A tyrosine on a strand near the C-terminus is the landmark of this site on a Bacillaceae nucleotidyltransferase. The binder is an antibody Fv, with its residues labelled heavy or light and numbered sequentially along each chain; all other residues are the target's. Structures and outcomes alike come from computational prediction, and none is measured.

Target: MIIPKNVNDQIVEISQKSPCIKKVVLFGSRAYGDNKERSDIDLAVFAPEISQREWAKFIELIDESLETLLKIDLVLWETAPEKLKEEIKKCHYVLYEK

Starting design: VH: QVQLQESGPGLVKPSETLSLTCTVSGGSINDYRYSWGWIRQPPGKGLEWIGSIDPLGNTRYNPSLKSRVTISVDTSKNQFSLKMNSMTAADTAVYYCARAHYGGFGFDSDGGGNYFDYWGQGTLVTVSS VL: QSALTQPPSVSGAPGQRVAISCTGSSAITDSDNTFHWYQQLPRTAPKLLIYGNSNRPSGVPDRFSGSQSGTSASLVITGLQPEDEADYFCQSGHFLSSPHVFGTGTKVTVL

This is the structural model for those sequences.
């Protein structure tokens, strides 16, 4: 499994409860399929109308709620560098789409 | 070789729900490199992607159809299914199931992604009273 | 627009070259995305012909070639054969909206 099923389901649940979140995608080694068991979970989040405060709350919810020891790295799509956006578009796995 | 076979009724009454199943053989529906899609083609017309499901159970839908489409997977039967509510005459089409290759899951990365490499034979669904 | 634009038909004599355009926009497909092509023989399912802009699956003759420029793509058939008479569909998508957008389709007629 690219990521644990329970972690996927928790990410989906949190995203559904967060009205500003439009899409969440997995990228990085886990999306390429060359990850190790303890590799970070890299997520890009699409939320064009999210405020800085709402974004910080979403990060906090993910950090507090996910039942995993894996590090979750979150990137807001709207502020990501263009080179990173190009890499994400090449290789990603869609976990949530509103 | 992977083979896909659609099954379900060929005739649906207006306002009723279409239910189709795709049986996958020669490969596992749980293979994380692939997603499983439904595509339709009205007679004499072009192809329209309806939606797709991946092994984690995450779905994506054509925005124009999303409000009335549900795709699900049954891993124990190696099958995935389509339900489409509120059928009208405009939904008369040949319905295909197909396997999509995820972009970037190929280790050589030369193929891009999201292309449908294996298709079922298609099943005609007519919406008529 | 929810589809990539293709000419409705093209024709050529056996041995000739035909080209099929597939025209998108930034609303329909990303300029750095890839295009795929499908051949549909009469009364059959579509079959993958070209993937990732220019790659041919095993069994597809080298007279079929594809290319991409921005939000547009082209399929070229050289040495046209009678068995090439079919419908041809391009496909791409937009990362943020619909991952699968098909073209309107082109019927190739061999004269």
């Amino acid at each position: 499994m690219i990521i644990p099923k329970n972690v996927n389901d928790q990410i989906v649940e949190i995203s559904q409860k967060s009205p500003c979140i439009k899409k969440v995608v997995l990228f990085g080694s886990r999306a390429y399929g060359d990850n190790k068991e303890r590799s970070d979970i890299d997520l890009a989040v699409f939320a064009p109308e999210i405020s800085q405060r709402e974004w910080a709350k979403f990060i906090e919810l993910i950090d507090e709620s996910l039942e995993t020891l894996l590090k979750i790295d979150l990137v807001l799509w709207e502020t990501a560098p263009e080179k990173l956006k190009e890499e994400i578009k090449k290789c990603h796995y869609v976990l949530y789409e509103k | 070789q992977v083979q896909l076979q659609e099954s379900g009724p060929g005739l649906v009454k207006p306002s009723e729900t279409l239910s189709l199943t795709c049986t996958v053989s020669g490969g596992s529906i749980n293979d994380y490199r692939y997603s499983w899609g439904w595509i339709r083609q009205p007679p004499g017309k072009g192809l329209e992607w309806i939606g797709s499901i991946d092994p984690l159970g995450n779905t994506r839908y054509n925005p124009s159809l999303k409000s009335r489409v549900t795709i699900s997977v049954d891993t124990s039967k190696n099958q995935f299914s389509l339900k489409m509510n509120s059928m009208t005459a405009a939904d008369t089409a040949v319905y295909y199931c197909a396997r999509a290759h995820y972009g970037g899951f190929g280790f050589d990365s030369d193929g891009g992604g999201n292309y449908f490499d294996y298709w079922g034979q298609g099943t005609l669904v007519t919406v008529s009273s | 627009q929810s589809a990539l634009t293709q000419p409705p038909s093209v024709s050529g004599a056996p041995g000739q070259r035909v080209a099929i355009s597939c025209t998108g926009s930034s609303a329909i497909t990303d300029s750095d995305n890839t295009f795929h092509w499908y051949q549909q023989l009469p009364r059959t399912a579509p079959k993958l012909l070209i993937y990732g802009n220019s790659n041919r699956p095993s069994g597809v003759p080298d007279r079929f070639s594809g290319s991409q420029s921005g939000t547009s793509a082209s399929l070229v058939i050289t040495g046209l054969q009678p068995e090439d008479e079919a419908d041809y569909f391009c496909q791409s998508g937009h990362f943020l909206s619909s991952p699968h957008v098909f073209g309107t389709g082109t019927k190739v007629t061999v004269l």

## Round 1

Is predicted binding tighter or looser after heavy Tyr32→Leu?

Result: Much looser. In CDR-H1, heavy Tyr32 rests against target Ile2. Leucine is also hydrophobic, but the variant has no reliable placement, leaving the cause unclear.

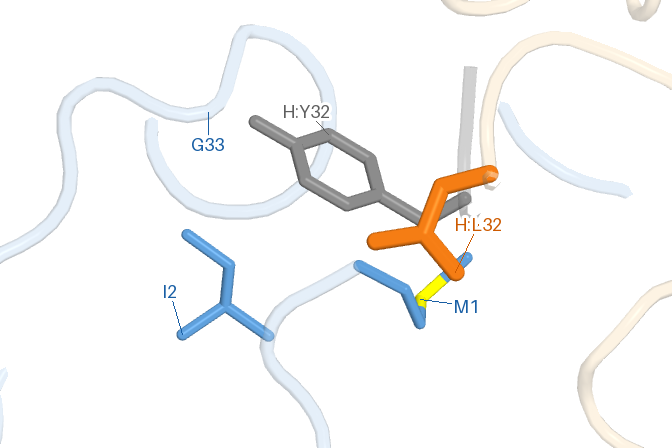
Heavy Tyr32→Leu near target Met1, Ile2 and Gly33, with the old side chain gray, the new orange and the target blue. Here and below, any dashes link polar atoms that lie close in one sampled model; the description keeps to bonds found in a majority of the models.

## Round 2

Say we introduce heavy Phe107→Met + light Phe95→Val. Gain, loss or no real change in predicted binding?

Result: A large loss, with no dependable pose. Heavy Phe107 has no steady contact, whereas light Phe95 in CDR-L3 nestles among target Phe46, Trp77, Lys89 and His92. Valine may be too small for that aromatic patch.

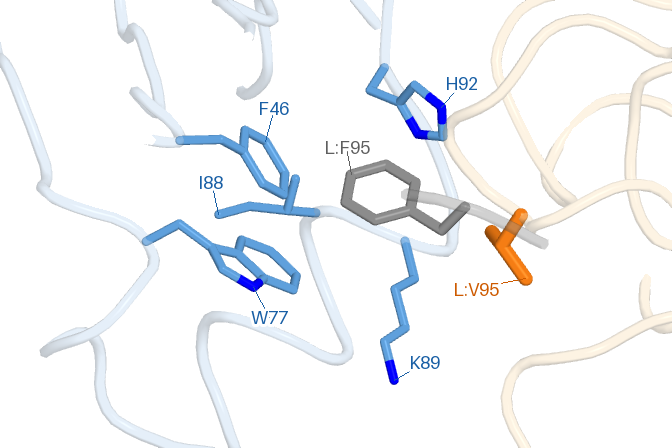
Light Phe95→Val near target Phe46, Trp77 and His92.

## Round 3

How is heavy Asn58→Ser + heavy Phe105→Tyr expected to bind compared with the working design?

Result: Far more weakly, and its position is uncertain. Heavy Asn58 in CDR-H2 hydrogen-bonds to target Asn8 and the Leu95 backbone; heavy Phe105 in CDR-H3 touches Ile2, Ala31 and Tyr93. Either the shorter reach or the added ring hydroxyl could be responsible.

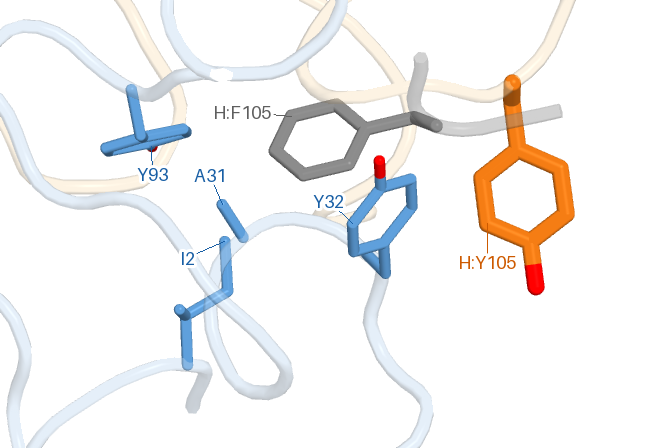
Heavy Phe105→Tyr, overlaid on the earlier pose, near target Ile2, Ala31 and Tyr93.

## Round 4

Does heavy Asn58→Gly retain less predicted affinity than the working design?

Result: Yes, far less, and no convincing complex forms. Glycine removes the amide that reaches target Asn8 and Leu95, which this version of the loop may depend on.

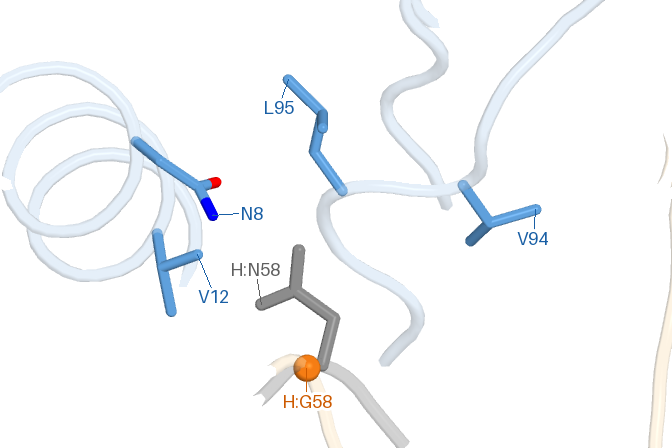
Heavy Asn58→Gly near target Asn8 and Leu95.

## Round 5

Is predicted binding lost with light Asp32→Asn + light Phe95→Tyr?

Result: Yes, it declines sharply, leaving no trustworthy pose. Neutralizing light Asp32 in CDR-L1 rules out its salt bridge with target Lys89, while tyrosine brings a hydroxyl to the aromatic patch. Either might be costly.

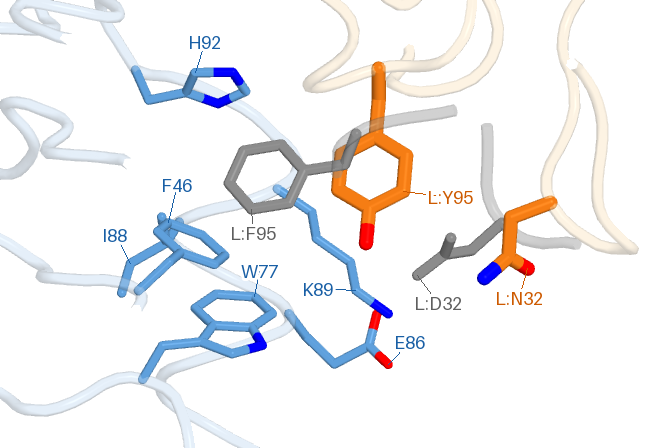
Light Asp32→Asn + light Phe95→Tyr near target Phe46, Trp77 and Lys89.

## Round 6

Tighter or looser modelled binding after heavy Asp54→Met?

Result: Tighter, and this becomes the working design. The CDR-H2 aspartate touches and hydrogen-bonds to target Tyr93; methionine lies against Val94 instead. Heavy Lys66 in the framework gains a bond to the Glu97 backbone. An uncharged residue may sit more comfortably against this strand.

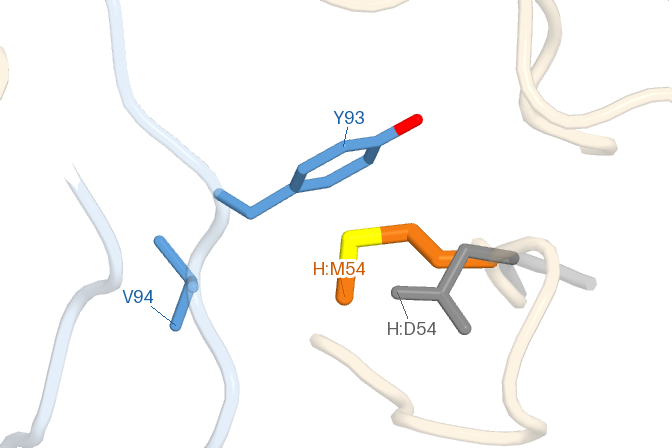
Heavy Asp54→Met beside target Tyr93 and Val94.

## Round 7

Suppose we make heavy Asn58→Ile + heavy Tyr102→Asn. Does predicted binding change?

Result: It falls steeply, with no credible placement. Isoleucine cannot supply the amide's hydrogen bonds. In CDR-H3, heavy Tyr102 leans on target Tyr93 and bonds to the Val94 backbone, so losing its ring may also hurt.

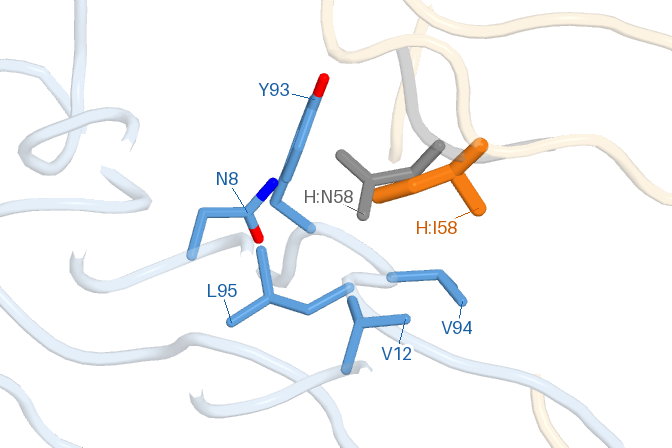
Heavy Asn58→Ile near target Asn8, Val94 and Leu95.

## Round 8

How does heavy Leu56→Phe + heavy Gly103→Ser compare with the working design in predicted binding?

Result: It is much weaker and finds no settled pose. Heavy Leu56 in CDR-H2 fits against target Ile3, Lys5 and Asn8, while heavy Gly103 grazes His92. Added bulk at either position could crowd the interface.

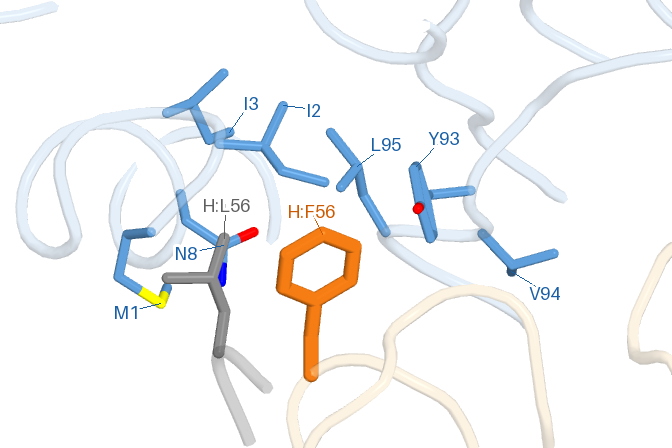
Heavy Leu56→Phe near target Ile2, Ile3 and Asn8.

## Round 9

Does heavy Met54→Asn + heavy Asn58→Gly have less computed affinity than the working design?

Result: No, it has more, and both mutations carry forward. Heavy Asn54 replaces methionine's contact with a hydrogen bond to the target Val94 backbone. Heavy Gly58 only brushes the strand, while heavy Leu56 trades its Lys5 and Asn8 packing for contact with Leu95 and a backbone bond to Asn8. Glycine fared badly alongside heavy Asp54, so its effect seems to depend on its neighbours.

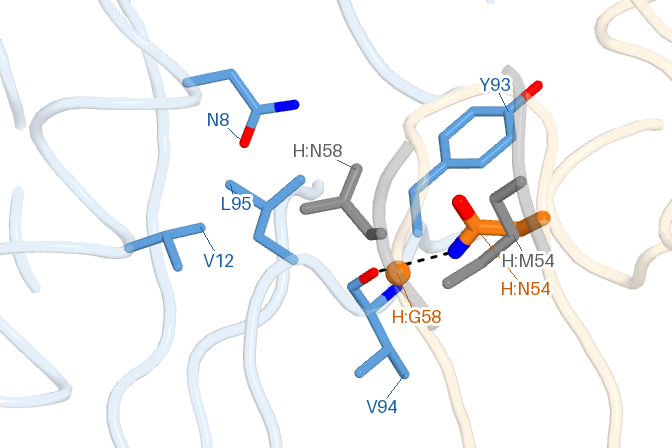
Heavy Met54→Asn + heavy Asn58→Gly near target Asn8, Val94 and Leu95.

## Round 10

Is modelled binding lost with heavy Tyr32→Leu + heavy Arg60→Ser?

Result: No, it improves, giving a new working design. Heavy Leu32 preserves the Ile2 contact and a backbone bond to target Tyr93. In CDR-H2, serine exchanges arginine's Glu97 salt bridge for a hydrogen bond and removes a positive charge near Lys23. Heavy Phe105 also gains contact with target Ala31, Tyr32 and Gly33. Relieved repulsion may help, but neither mutation is tested alone in this background.

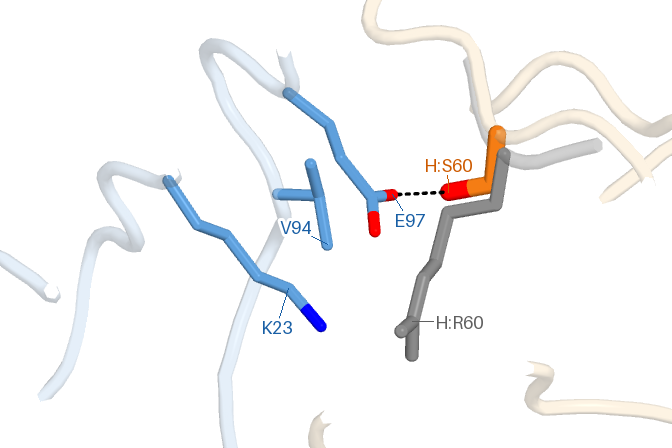
Heavy Arg60→Ser near target Lys23, Val94 and Glu97.

## Round 11

Is the predicted grip tighter or looser after heavy Leu56→Gln + heavy Gly104→Glu?

Result: Far looser. Glutamine bonds to the target Ile2 and Ile3 backbone but gives up leucine's Tyr93 contact and backbone bond to Asn8. Glutamate loses the glycine's light touch on Ala31 and Cys91 through Tyr93, and heavy Phe105 loses its backbone bond to Tyr93. The new polar bonds apparently cannot compensate.

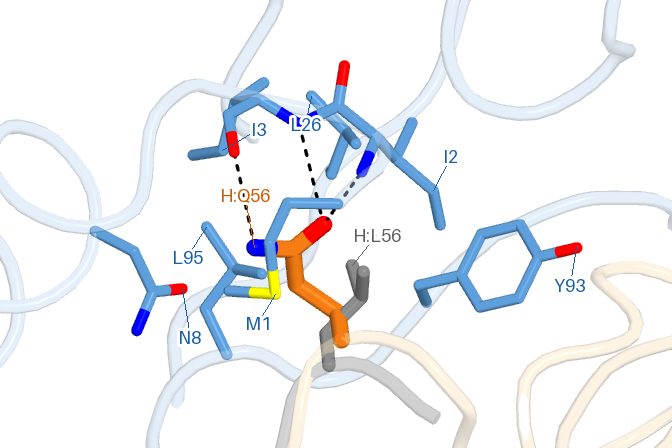
Heavy Leu56→Gln near target Ile2, Ile3 and Tyr93.

## Round 12

Say we try heavy Gly58→Asn + light Asn33→Leu. Gain, loss or no real change in computed binding?

Result: A large loss. Asparagine bonds to target Asn8 again, and to the Val94 backbone, but heavy Phe105 leaves Ala31 and Tyr32, and heavy Phe107 leaves Lys90. Light position 33 has no steady contact either way, so the disturbance to CDR-H3 may be indirect.

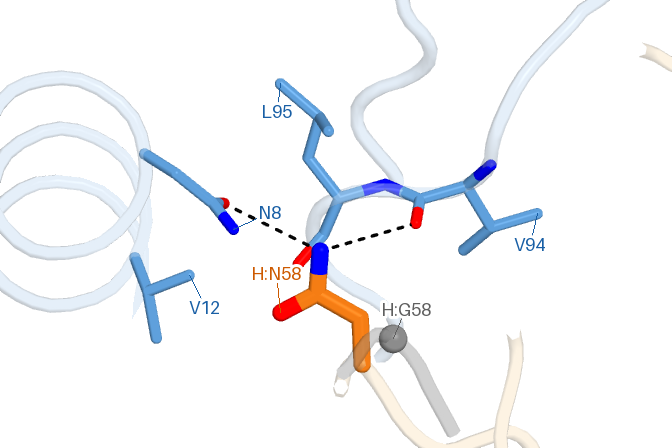
Heavy Gly58→Asn near target Asn8, Val94 and Leu95.

## Round 13

How should heavy Pro55→Thr + light Asp30→Trp bind relative to the working design?

Result: Much more weakly, by prediction. Threonine skims target Tyr93 as proline does, tryptophan loses aspartate's faint Lys89 contact, and heavy Phe105 slips off Ala31. These small changes hardly explain the drop.

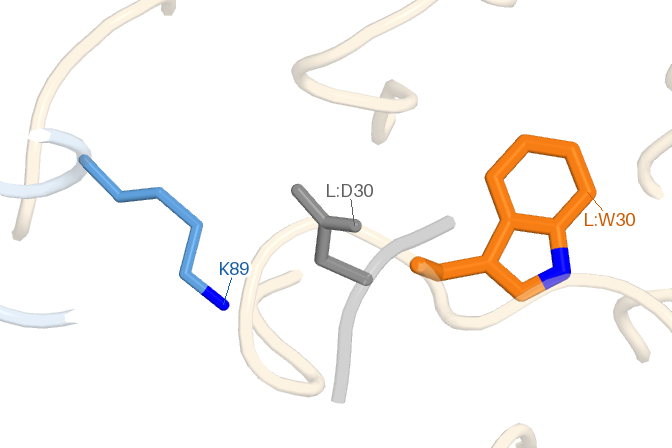
Light Asp30→Trp near target Lys89.

## Round 14

Does heavy Leu56→Arg + heavy Phe107→Val retain less predicted affinity than the working design?

Result: Yes, much less, with no well-defined pose. Arginine puts charge where leucine meets target Ile2, Ile3 and Tyr93, and valine may be too short to reach Lys90 as heavy Phe107 does.

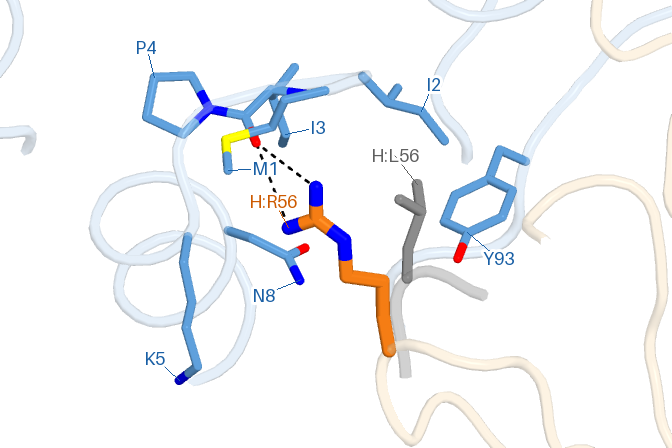
Heavy Leu56→Arg near target Ile2, Ile3, Lys5 and Tyr93.

## Round 15

Is computed binding lost with heavy Phe107→Leu + light Phe95→Leu?

Result: Yes, it declines greatly. Heavy Leu107 lets go of target Lys90. Light Leu95 keeps the backbone bond to Lys23 and touches Lys89 and His92, but misses Phe46 and Trp77. A flat ring seems better suited to spanning that patch.

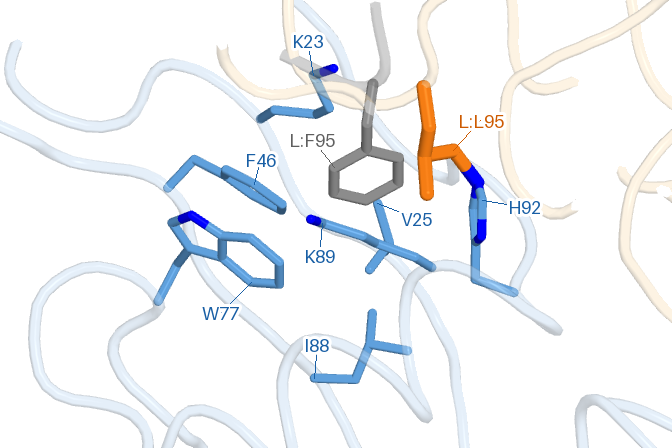
Light Phe95→Leu near target Phe46, Trp77, Lys89 and His92.

## Round 16

Tighter or looser predicted binding after heavy Phe105→Gly + light Phe95→Pro?

Result: Looser. Heavy Gly105 swaps its contacts with target Ala31 through Gly33, and its Tyr93 bond, for a backbone bond to Ala31. Light Pro95 only grazes Lys89 and His92, and light Leu96 takes over the Lys23 bond. Such rearrangement may soften the loss of both rings.

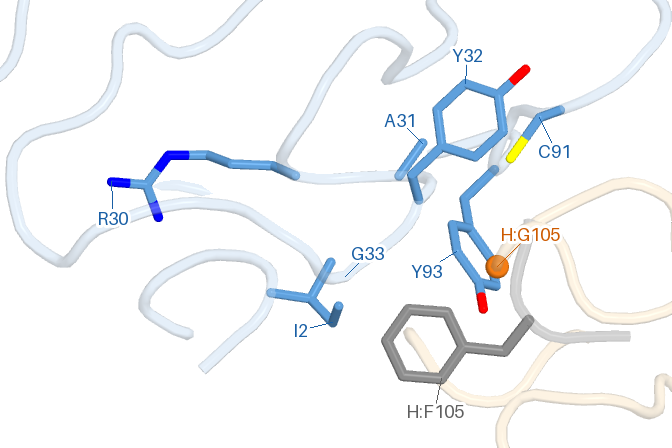
Heavy Phe105→Gly near target Ala31, Tyr32, Gly33 and Tyr93.

## What the target wants

The best design comes from round 10 and carries heavy Tyr32→Leu + Asp54→Asn + Asn58→Gly + Arg60→Ser. It is predicted to bind far better than the start.

Final design: VH: QVQLQESGPGLVKPSETLSLTCTVSGGSINDLRYSWGWIRQPPGKGLEWIGSINPLGGTSYNPSLKSRVTISVDTSKNQFSLKMNSMTAADTAVYYCARAHYGGFGFDSDGGGNYFDYWGQGTLVTVSS VL: QSALTQPPSVSGAPGQRVAISCTGSSAITDSDNTFHWYQQLPRTAPKLLIYGNSNRPSGVPDRFSGSQSGTSASLVITGLQPEDEADYFCQSGHFLSSPHVFGTGTKVTVL

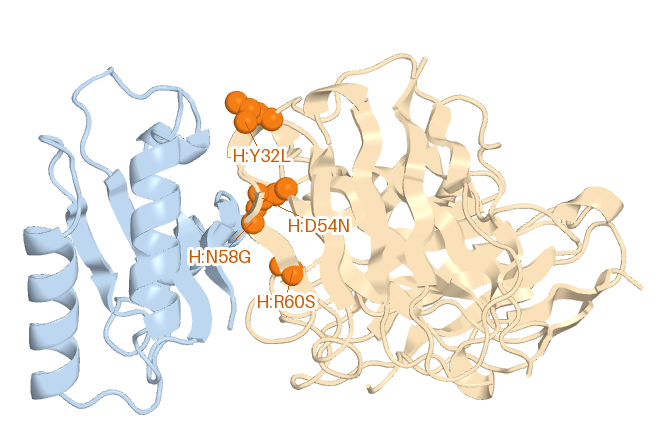
The final complex, with the target pale blue, the binder pale orange and changed side chains as orange spheres.

The predictions favor neutral hydrogen-bond partners along the target strand from Tyr93 to Glu97: heavy Asn54 and Tyr102 for the Val94 backbone, and heavy Ser60 for Glu97, with heavy Gly58 in this setting. Heavy Leu32 and Leu56 give hydrophobic cover to Ile2. Phenylalanine suits light 95 against Phe46 and Trp77, heavy 105 against Ala31 through Gly33, and heavy 107 against Lys90. Charge has a place at the edges, where light Asp32 pairs with Lys89 and heavy Lys66 reaches the C-terminal backbone.

The predictions disfavor variants that replace those rings, make heavy 56 aromatic, polar or charged, or enlarge heavy Gly103 or Gly104. Those lessons come from paired mutations and remain tentative, and heavy positions 32 and 58 show that a mutation disfavored alone can belong to a favored combination.